A site that mixes exposed hydrocarbon with both kinds of charge poses an awkward problem: a binder must cover the oily parts without stranding the charged groups beside them. Here that site lay on the thioredoxin domain of Plasmodium falciparum thioredoxin 2, and the binder was an antibody Fv. All structures and effects on binding were computational predictions, not measurements.

Target: LRMFKKVPRLQQNGSNIINGVNMKNTVIVLYFFAKWCQACTMQSTEMDKLQKYYGKRIYLLKVDLDKNESLARKFSVKSLPTIILLKNKTMLARKDHFVSSNDLIALIKKHL

Starting binder: VH: QVQLQESGPGLVKPSETLSLTCTVSGFSGEPLVIHWVRQAPGKGLEWLGVIDDEGDTSYNTPFTSRLTISVDTSKNQFSLKLSSVTAADTAVYYCARQFFGRFEHWGQGTLVTVSS VL: EIVLTQSPDFQSVTPKEKVTITCRASQSVGAYLHWYQQKPDQSPKLLIKHASVLVSGIPSRFSGSGSGTDFTLTINSLEAEDAATYYCQQGHSLPWTFGQGTKLEIK

A model of the two together, with the target as the first chain:
């Protein structure tokens, strides 16, 4: 399995601040989904639980594959759901299948 | 943007091996899953086989004894070899890149004629 | 192997009219059913992905529907440039397969 050595760029406006949130040292959670993805209904519920648990301590970015195919290709997304954890342009973890909120909570805790 | 280009001889004699190359460009180093599809003149599309990003192949049942698909990752070149050809193998041959079960990008196709 | 059967094989159509092409799969393909347009001497062009998602740059007169085994491609107001052969393709199970094609001509 080939991994990128360098995290692809996210949308940004020339700063570490997006929607009033400073992204420096913030765990960013990329969640790739599509409306035709059956497992994504369950995954979206788990992502809502994750967001409620961590609040402002994480930034959850829900990425619709059909509207963001270029970004999906840059992250080598080959299956859905795919969840990628980033911090300071470093990939912390990648899950290419369904993953529970409890497992994500534990995984993110290691990097806060 | 991803581009695919087929190349190879346009004329092949019966009983010989048809050999084609698909060169892929315009991608950012992401893994590629490449399929081969052919179309006899005036006929429909026929799926031949696939090579995935780990080099594993799968071939359509009628072709399992004659077809070899391979990749040279250093050149981003994918090869198709079809042995023991007959006139029934005359077709336009396409390579196509898949994304989530569909063919996002197609080469322009190359006609191979099998004739004595 | 999943067989895709299109209907009709051929249709001659007056401009501006609605065209419907069906594709029936011999077993469920979920949403992994895609539609292509092919004009003479050209490669196939993806129109609709995953049964109903219109590909960027394709005119909105094209739409798709269905799931499982029964799928429909619709052209709501046929243009002269839509004369082509249309194929459905399943990407659910190997070997991947295509329908036999539907040729549309303009009256």
């Amino acid at each position: 399995l080939r991994m990128f050595k360098k995290v692809p760029r996210l949308q940004q406006n020339g700063s570490n601040i997006i929607n009033g949130v400073n992204m420096k040292n913030t765990v960013i959670v990329l969640y790739f989904f599509a409306k035709w993805c059956q497992a994504c209904t369950m995954q979206s519920t788990e992502m809502d639980k994750l967001q409620k648990y961590y609040g402002k301590r994480i930034y959850l970015l829900k990425v619709d594959l059909d509207k963001n195919e270029s970004l999906a290709r840059k992250f080598s997304v080959k299956s859905l759901p795919t969840i990628i954890l980033l911090k300071n342009k470093t990939m912390l973890a990648r899950k290419d299948h369904f993953v529970s909120s409890n497992d994500l909570i534990a995984l993110i805790k290691k990097h806060l | 943007q991803v581009q695919l280009q087929e190349s190879g001889p346009g004329l092949v004699k019966p009983s010989e091996t048809l050999s084609l190359t698909c060169t892929v460009s315009g991608f950012s180093g992401e893994p590629l899953v490449i399929h081969w599809v052919r179309q006899a003149p005036g006929k429909g599309l026929e799926w031949l086989g696939v090579i995935d990003d780990e080099g594993d192949t799968s071939y359509n049942t009628p072709f399992t004894s004659r077809l070899t698909i391979s990749v040279d990752t250093s050149k981003n070149q994918f090869s198709l070899k079809l042995s023991s050809v007959t006139a029934a193998d005359t077709a336009v041959y396409y390579c196509a890149r898949q994304f989530f079960g569909r063919f996002e990008h197609w080469g322009q196709g190359t006609l191979v004629t099998v004739s004595s | 192997e999943i067989v895709l059967t299109q209907s009709p094989d051929f249709q001659s159509v007056t401009p501006k009219e609605k065209v419907t092409i069906t594709c029936r799969a011999s077993q469920s393909v979920g949403a992994y059913l895609h539609w292509y347009q092919q004009k003479p001497d050209q490669s196939p062009k993806l129109l609709i992905k995953h049964a109903s998602v219109l590909v960027s740059g394709i005119p909105s007169r094209f739409s798709g529907s269905g799931s499982g085994t029964d799928f429909t491609l619709t052209i709501n107001s046929l243009e002269a440039e839509d004369a082509a052969t249309y194929y459905c393709q399943q990407g659910h199970s190997l070997p991947w397969t295509f329908g036999q094609g539907t040729k549309l001509e303009i009256k």

Numbering runs sequentially along each chain, not by an antibody scheme. Binder residues are marked HC (heavy chain) or LC (light chain), and unmarked residues belong to the target.

The site joined a helical stretch, bearing Leu65, acidic Asp66 and Glu69, and basic Arg73 and Lys74, to loops bearing Trp36 and Lys78.

Trial 1 made LC Y32F, removing the hydroxyl from a CDR-L1 tyrosine that grazed Trp36. The predicted binding verdict was unfavorable. The complex could not be placed reliably, so any role for the hydroxyl remained an inference.

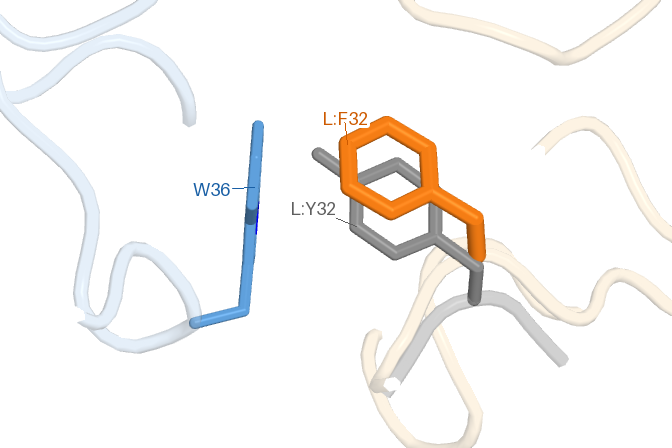
LC Y32F beside Trp36, with the old side chain gray, the new one orange and target residues blue. Throughout, dashed lines are the polar contacts of just the one model drawn; only those that persist from model to model count as bonds in the text.

Trial 2 made HC G29E, at a CDR-H1 glycine with no steady target contact. This binder roughly matched the incumbent, the best design so far, in predicted binding. The glutamate brushed Arg9 and Ser76, and neighbors gained contacts, apparently without net benefit.

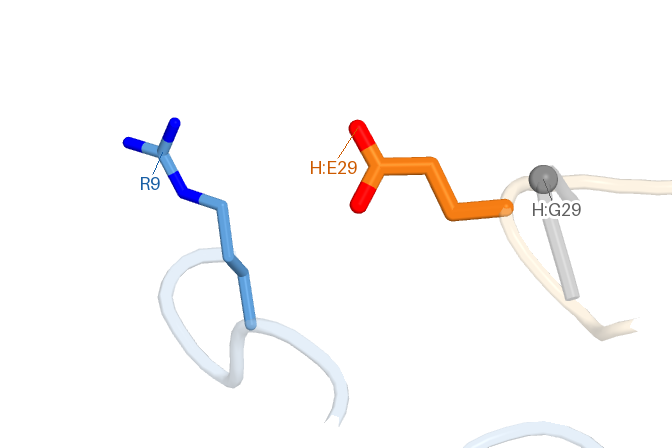
HC G29E near Arg9, with the old binder laid onto the new pose.

Trial 3 made HC E104A, removing a CDR-H3 acid that sat near the like-charged Glu69. The expected result was essentially unchanged binding. Alanine made no steady contact, and relieving the repulsion seemed insufficient in this setting.

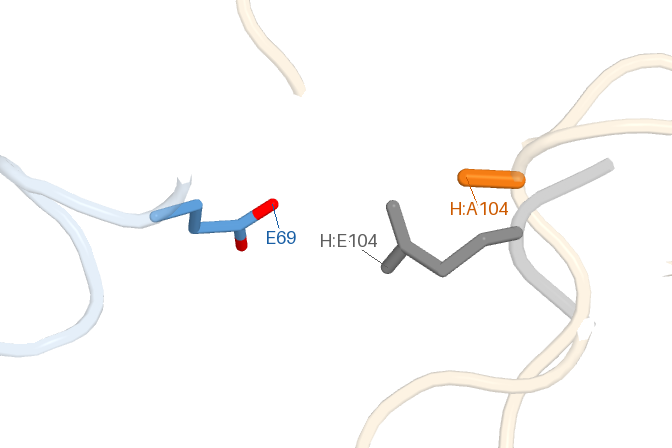
HC E104A beside Glu69.

Trial 4 combined HC E30Y, HC R102Y, LC Y32L and LC V53W. HC Arg102 had formed a salt bridge with Glu69, while HC Glu30 grazed Arg73, LC Tyr32 grazed Trp36, and LC Val53 skimmed Lys35, Trp36 and Asp66. The computed verdict was strongly unfavorable. No dependable pose emerged. Lost charge pairing and added bulk were plausible but inseparable causes.

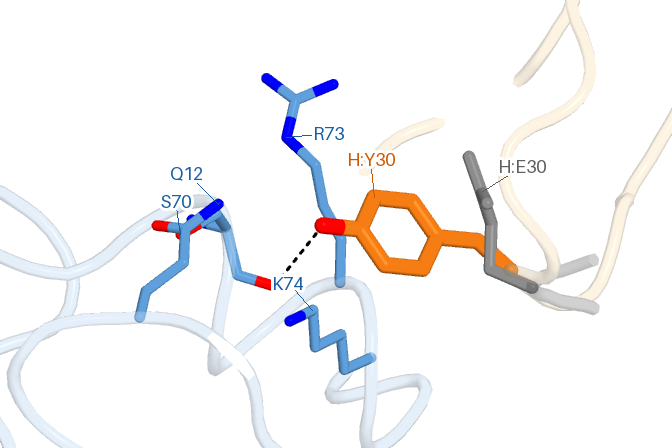
HC E30Y with Gln12, Ser70, Arg73 and Lys74, the old binder overlaid on the new pose.

Trial 5 made HC E30I alone, replacing the glutamate that grazed Arg73. The binder was predicted to underperform the incumbent. Its pose was uncertain, and perhaps a branched hydrocarbon suited this basic patch less than an acid did.

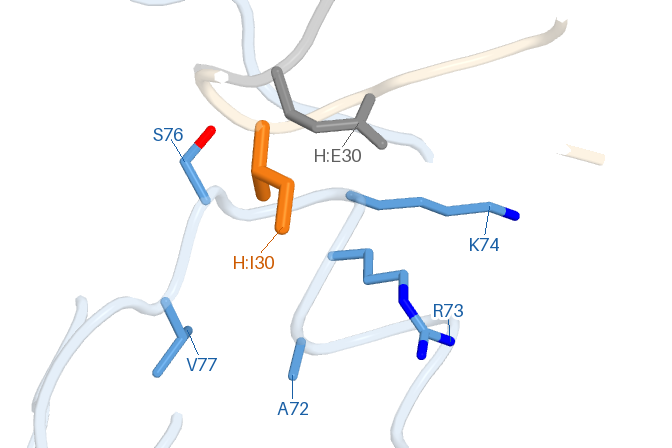
HC E30I with Ala72, Arg73, Lys74, Ser76 and Val77.

Trial 6 combined HC P31L, HC E54K, HC Q98E and LC L94T. Of the old residues, only HC Pro31 reached the target, brushing Ser76. The modelled result was improved binding, and all four replacements were carried forward. None of the new side chains made steady contact, although HC Asp53 now packed against its salt-bridge partner Lys78. The benefit may have been indirect, and this trial could not apportion it.

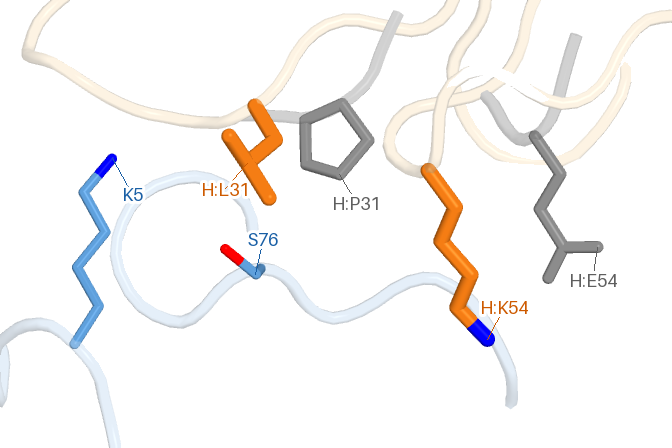
HC P31L and HC E54K with Lys5 and Ser76.

Trial 7 made HC E104G. In the new incumbent, this glutamate lay near Glu69 but also paired with Arg73. The predicted verdict was favorable, and the replacement was kept. Glycine made no steady contact. Since alanine had also removed the charge without helping, glycine's backbone freedom or the changed background may have mattered.

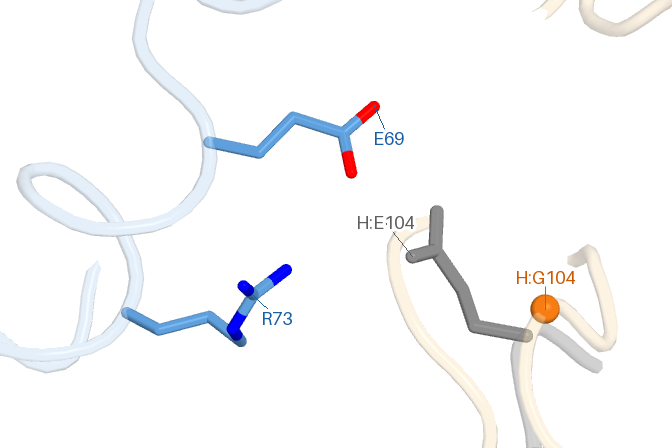
HC E104G with Glu69 and Arg73.

Trial 8 combined HC L31D, HC F99K, LC Y32I and LC H50E. By now HC Leu31 rested on Lys78, HC Phe99 covered Leu65, Glu69 and Arg73, and both LC residues lay against Trp36. The binder fell far below the incumbent in predicted binding. It had no trustworthy pose, plausibly because so much packing surface was altered at once.

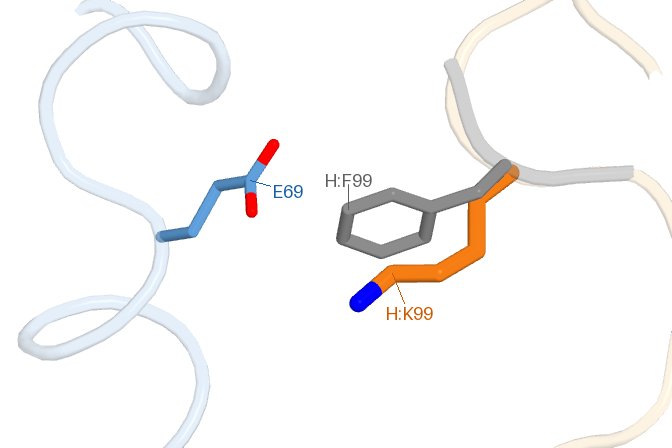
HC F99K near Glu69, with the old binder laid onto the new pose.

Trial 9 combined HC L31E, HC K54D, HC R102Y and HC G104D. HC Leu31 and HC Lys54 had adjoined Lys78, HC Arg102 had paired with Glu69, and HC Gly104 had no partner. The expected result was a large loss of binding. HC Glu31 formed a salt bridge with Lys78, HC Asp104 formed one with Arg73, and HC Tyr102 hydrogen-bonded to Glu69. However, HC Asp53 lost its bridge to Lys78 and LC Tyr32 its packing on Trp36, suggesting that new pairings had displaced better ones.

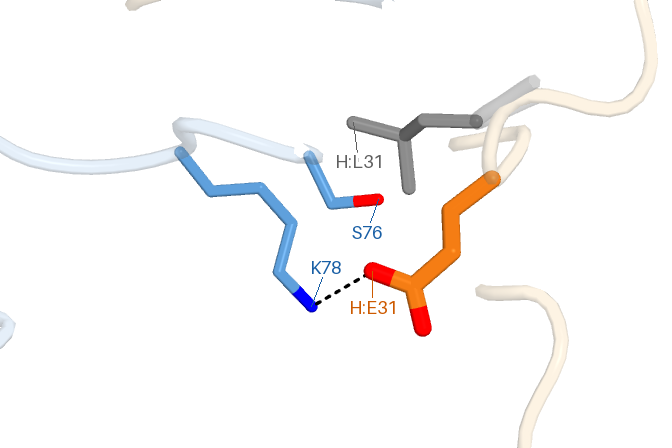
HC L31E with Ser76 and Lys78.

Trial 10 combined HC L31P, HC K54E, HC R102A and LC W96F, changing the same neighbors of Lys78, the partner of Glu69, and a tryptophan without steady target contact. The computed verdict was probably unfavorable. Proline packed against Ser76 and glutamate brushed Leu1, while alanine and phenylalanine found no partner. Losing the Glu69 salt bridge was one possible cost.

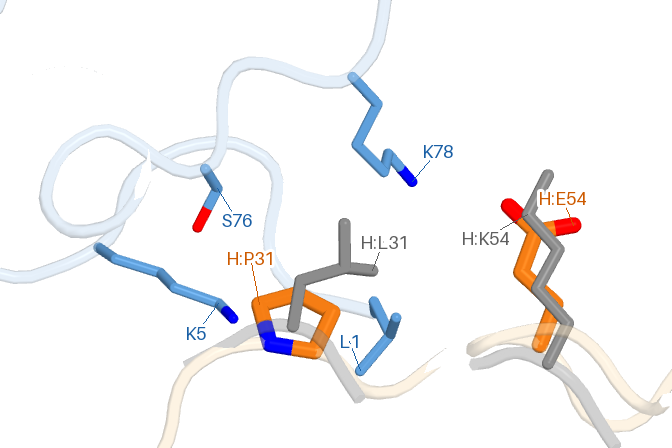
HC L31P and HC K54E with Leu1, Lys5, Ser76 and Lys78.

Trial 11 made HC R97W, replacing a CDR-H3 arginine close to the like-charged Arg73. Predicted binding about matched the incumbent, which stayed. Tryptophan lay against Arg73, but LC Val53 lost its packing on Asp66, possibly cancelling any gain.

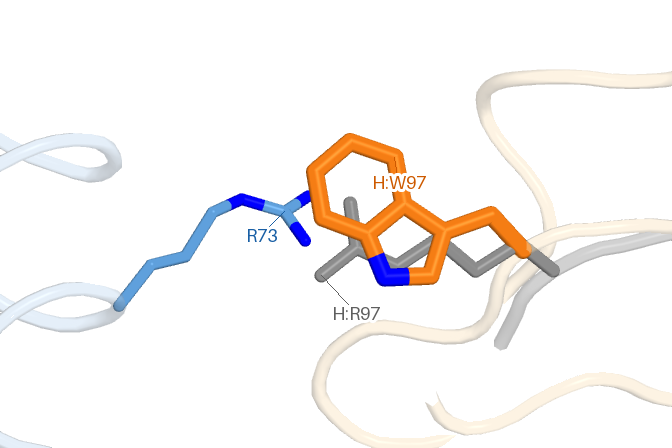
HC R97W beside Arg73.

Trial 12 made LC T94D, at a CDR-L3 position without steady target contact. The modelled result was a loss of binding. Aspartate found no partner either. Elsewhere, HC Ser28 and HC Arg97 gained contacts while LC Tyr32 came off Trp36, but no direct contact explained the outcome.

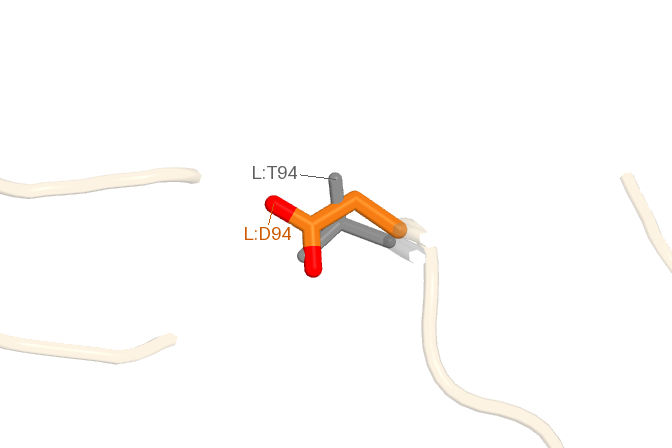
LC T94D, with the old binder overlaid on the new pose and no target residue close enough to draw.

Trial 13 made HC E30S, shortening the acid that skimmed Arg73 and Lys74. The predicted verdict was probably unfavorable. Serine brushed only Arg73, and LC Tyr32 lost its packing on Trp36. Together with the isoleucine result, this suggested that negative charge was useful here.

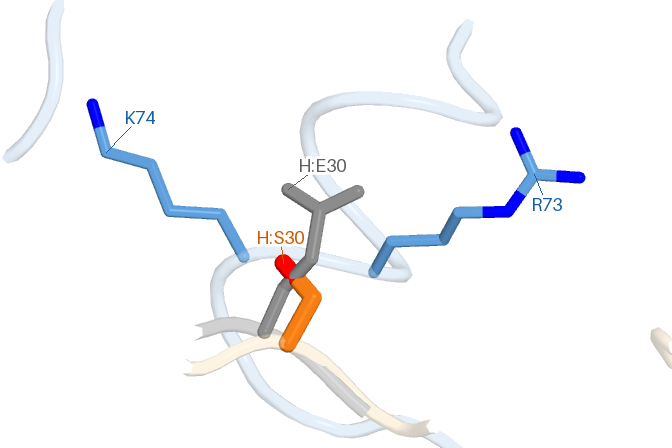
HC E30S with Arg73 and Lys74.

Trial 14 made HC K54E, restoring the original acid where lysine sat near the like-charged Lys78. The binder was computed to underperform the incumbent. Glutamate did form a salt bridge with Lys78, but LC Tyr32 again came off Trp36. An exposed charge pair competes with water and may have been worth less than that packing.

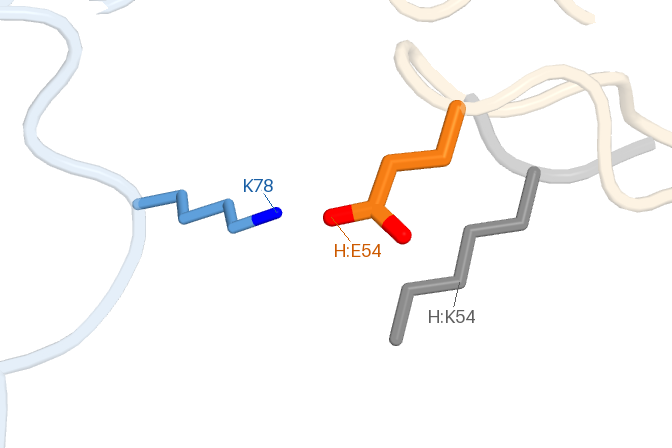
HC K54E beside Lys78.

Trial 15 made HC K54W, replacing the same lysine near Lys78. The expected result was a large loss of binding. Tryptophan settled against Arg2 and Phe4, CDR-H1 gathered around Lys6, and LC Tyr32 lost Trp36. The large ring seemed to draw the binder toward the target's N-terminal segment at the main site's expense.

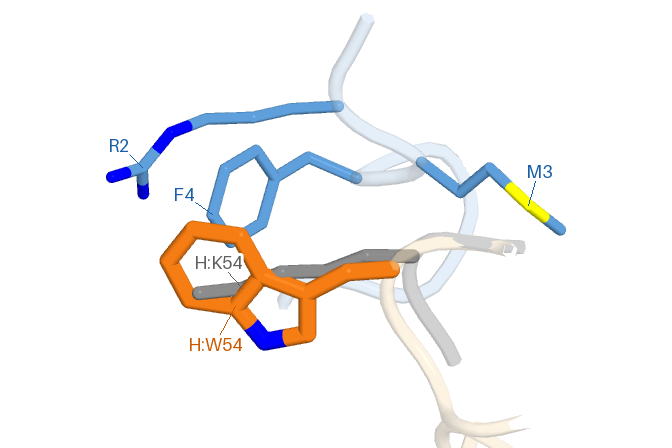
HC K54W with Arg2, Met3 and Phe4, the old binder laid onto the new pose.

Trial 16 made HC F99Q, replacing the ring that covered Leu65, Glu69 and Arg73. The computed verdict was strongly unfavorable. No reliable pose remained. A polar amide presumably could not substitute for a flat hydrophobic face against leucine and the carbon stems of the charged residues.

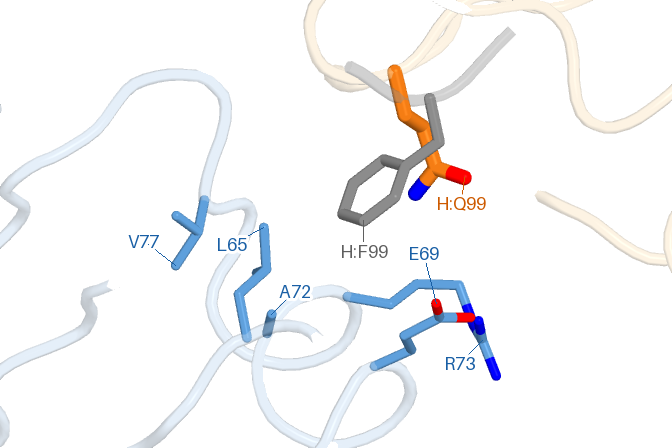
HC F99Q with Leu65, Glu69, Ala72, Arg73 and Val77.

Trial 17 made HC R102K, at the arginine paired with Glu69. This binder was predicted to outbind the incumbent and took its place. Lysine kept the salt bridge, HC Arg97 gained packing on Arg73, and LC Lys49 hydrogen-bonded to the Asp66 backbone. The smaller charged group may have let its neighbors settle closer.

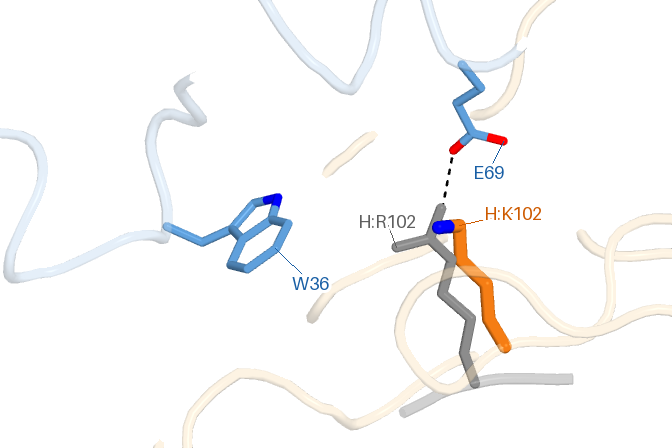
HC R102K with Trp36 and Glu69.

Trial 18 made HC L31E. The leucine now packed against Arg73, Ser76 and Lys78 and shared a backbone hydrogen bond with Arg73. The modelled result was a loss of binding. Glutamate paired with Lys78, but HC Asp53 lost its own bridge there, as in trial 9, and HC Glu30 came off Lys74. The acids apparently competed for one lysine.

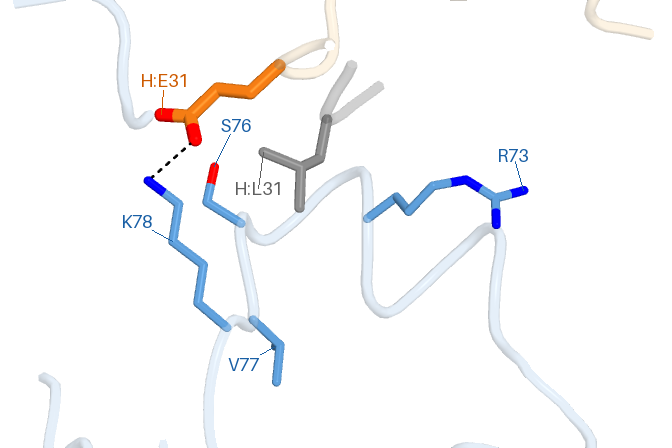
HC L31E with Arg73, Ser76, Val77 and Lys78.

The best design was therefore that of trial 17, predicted to bind far better than the start. It carried HC P31L, HC E54K, HC Q98E, HC R102K, HC E104G and LC L94T.

Final binder: VH: QVQLQESGPGLVKPSETLSLTCTVSGFSGELLVIHWVRQAPGKGLEWLGVIDDKGDTSYNTPFTSRLTISVDTSKNQFSLKLSSVTAADTAVYYCAREFFGKFGHWGQGTLVTVSS VL: EIVLTQSPDFQSVTPKEKVTITCRASQSVGAYLHWYQQKPDQSPKLLIKHASVLVSGIPSRFSGSGSGTDFTLTINSLEAEDAATYYCQQGHSTPWTFGQGTKLEIK

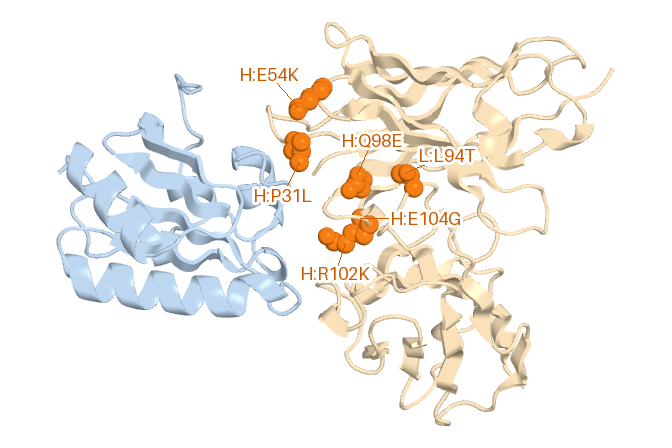
The final complex, with the target pale blue, the binder pale orange and side chains that differ from the start as orange spheres.

In this confidently modelled interface, the predictions favored an aromatic center. HC Phe99 covered Leu65, Glu69, Ala72 and Arg73, while HC Phe100, never varied, lay against Trp36, Leu65 and the loop from Val77 to Leu80. LC His50 also packed on Trp36, and LC Val53 on Asp66.

Around that center, they favored positive charge facing Glu69, from LC Lys49 and from HC position 102, where lysine surpassed arginine. The basic side was best met by acids at HC Glu30 and HC Asp53, with nonpolar HC Leu31 along Arg73 and Lys78. Glycine was preferred to glutamate at HC position 104, and lysine to glutamate or tryptophan at HC position 54, despite the nearby like charge.

The predictions argued against making HC Phe99 polar, removing the acid at HC position 30, replacing LC Tyr32, or putting aspartate at LC position 94. They also disfavored extra acids around Lys78, where new salt bridges repeatedly came at the cost of existing contacts.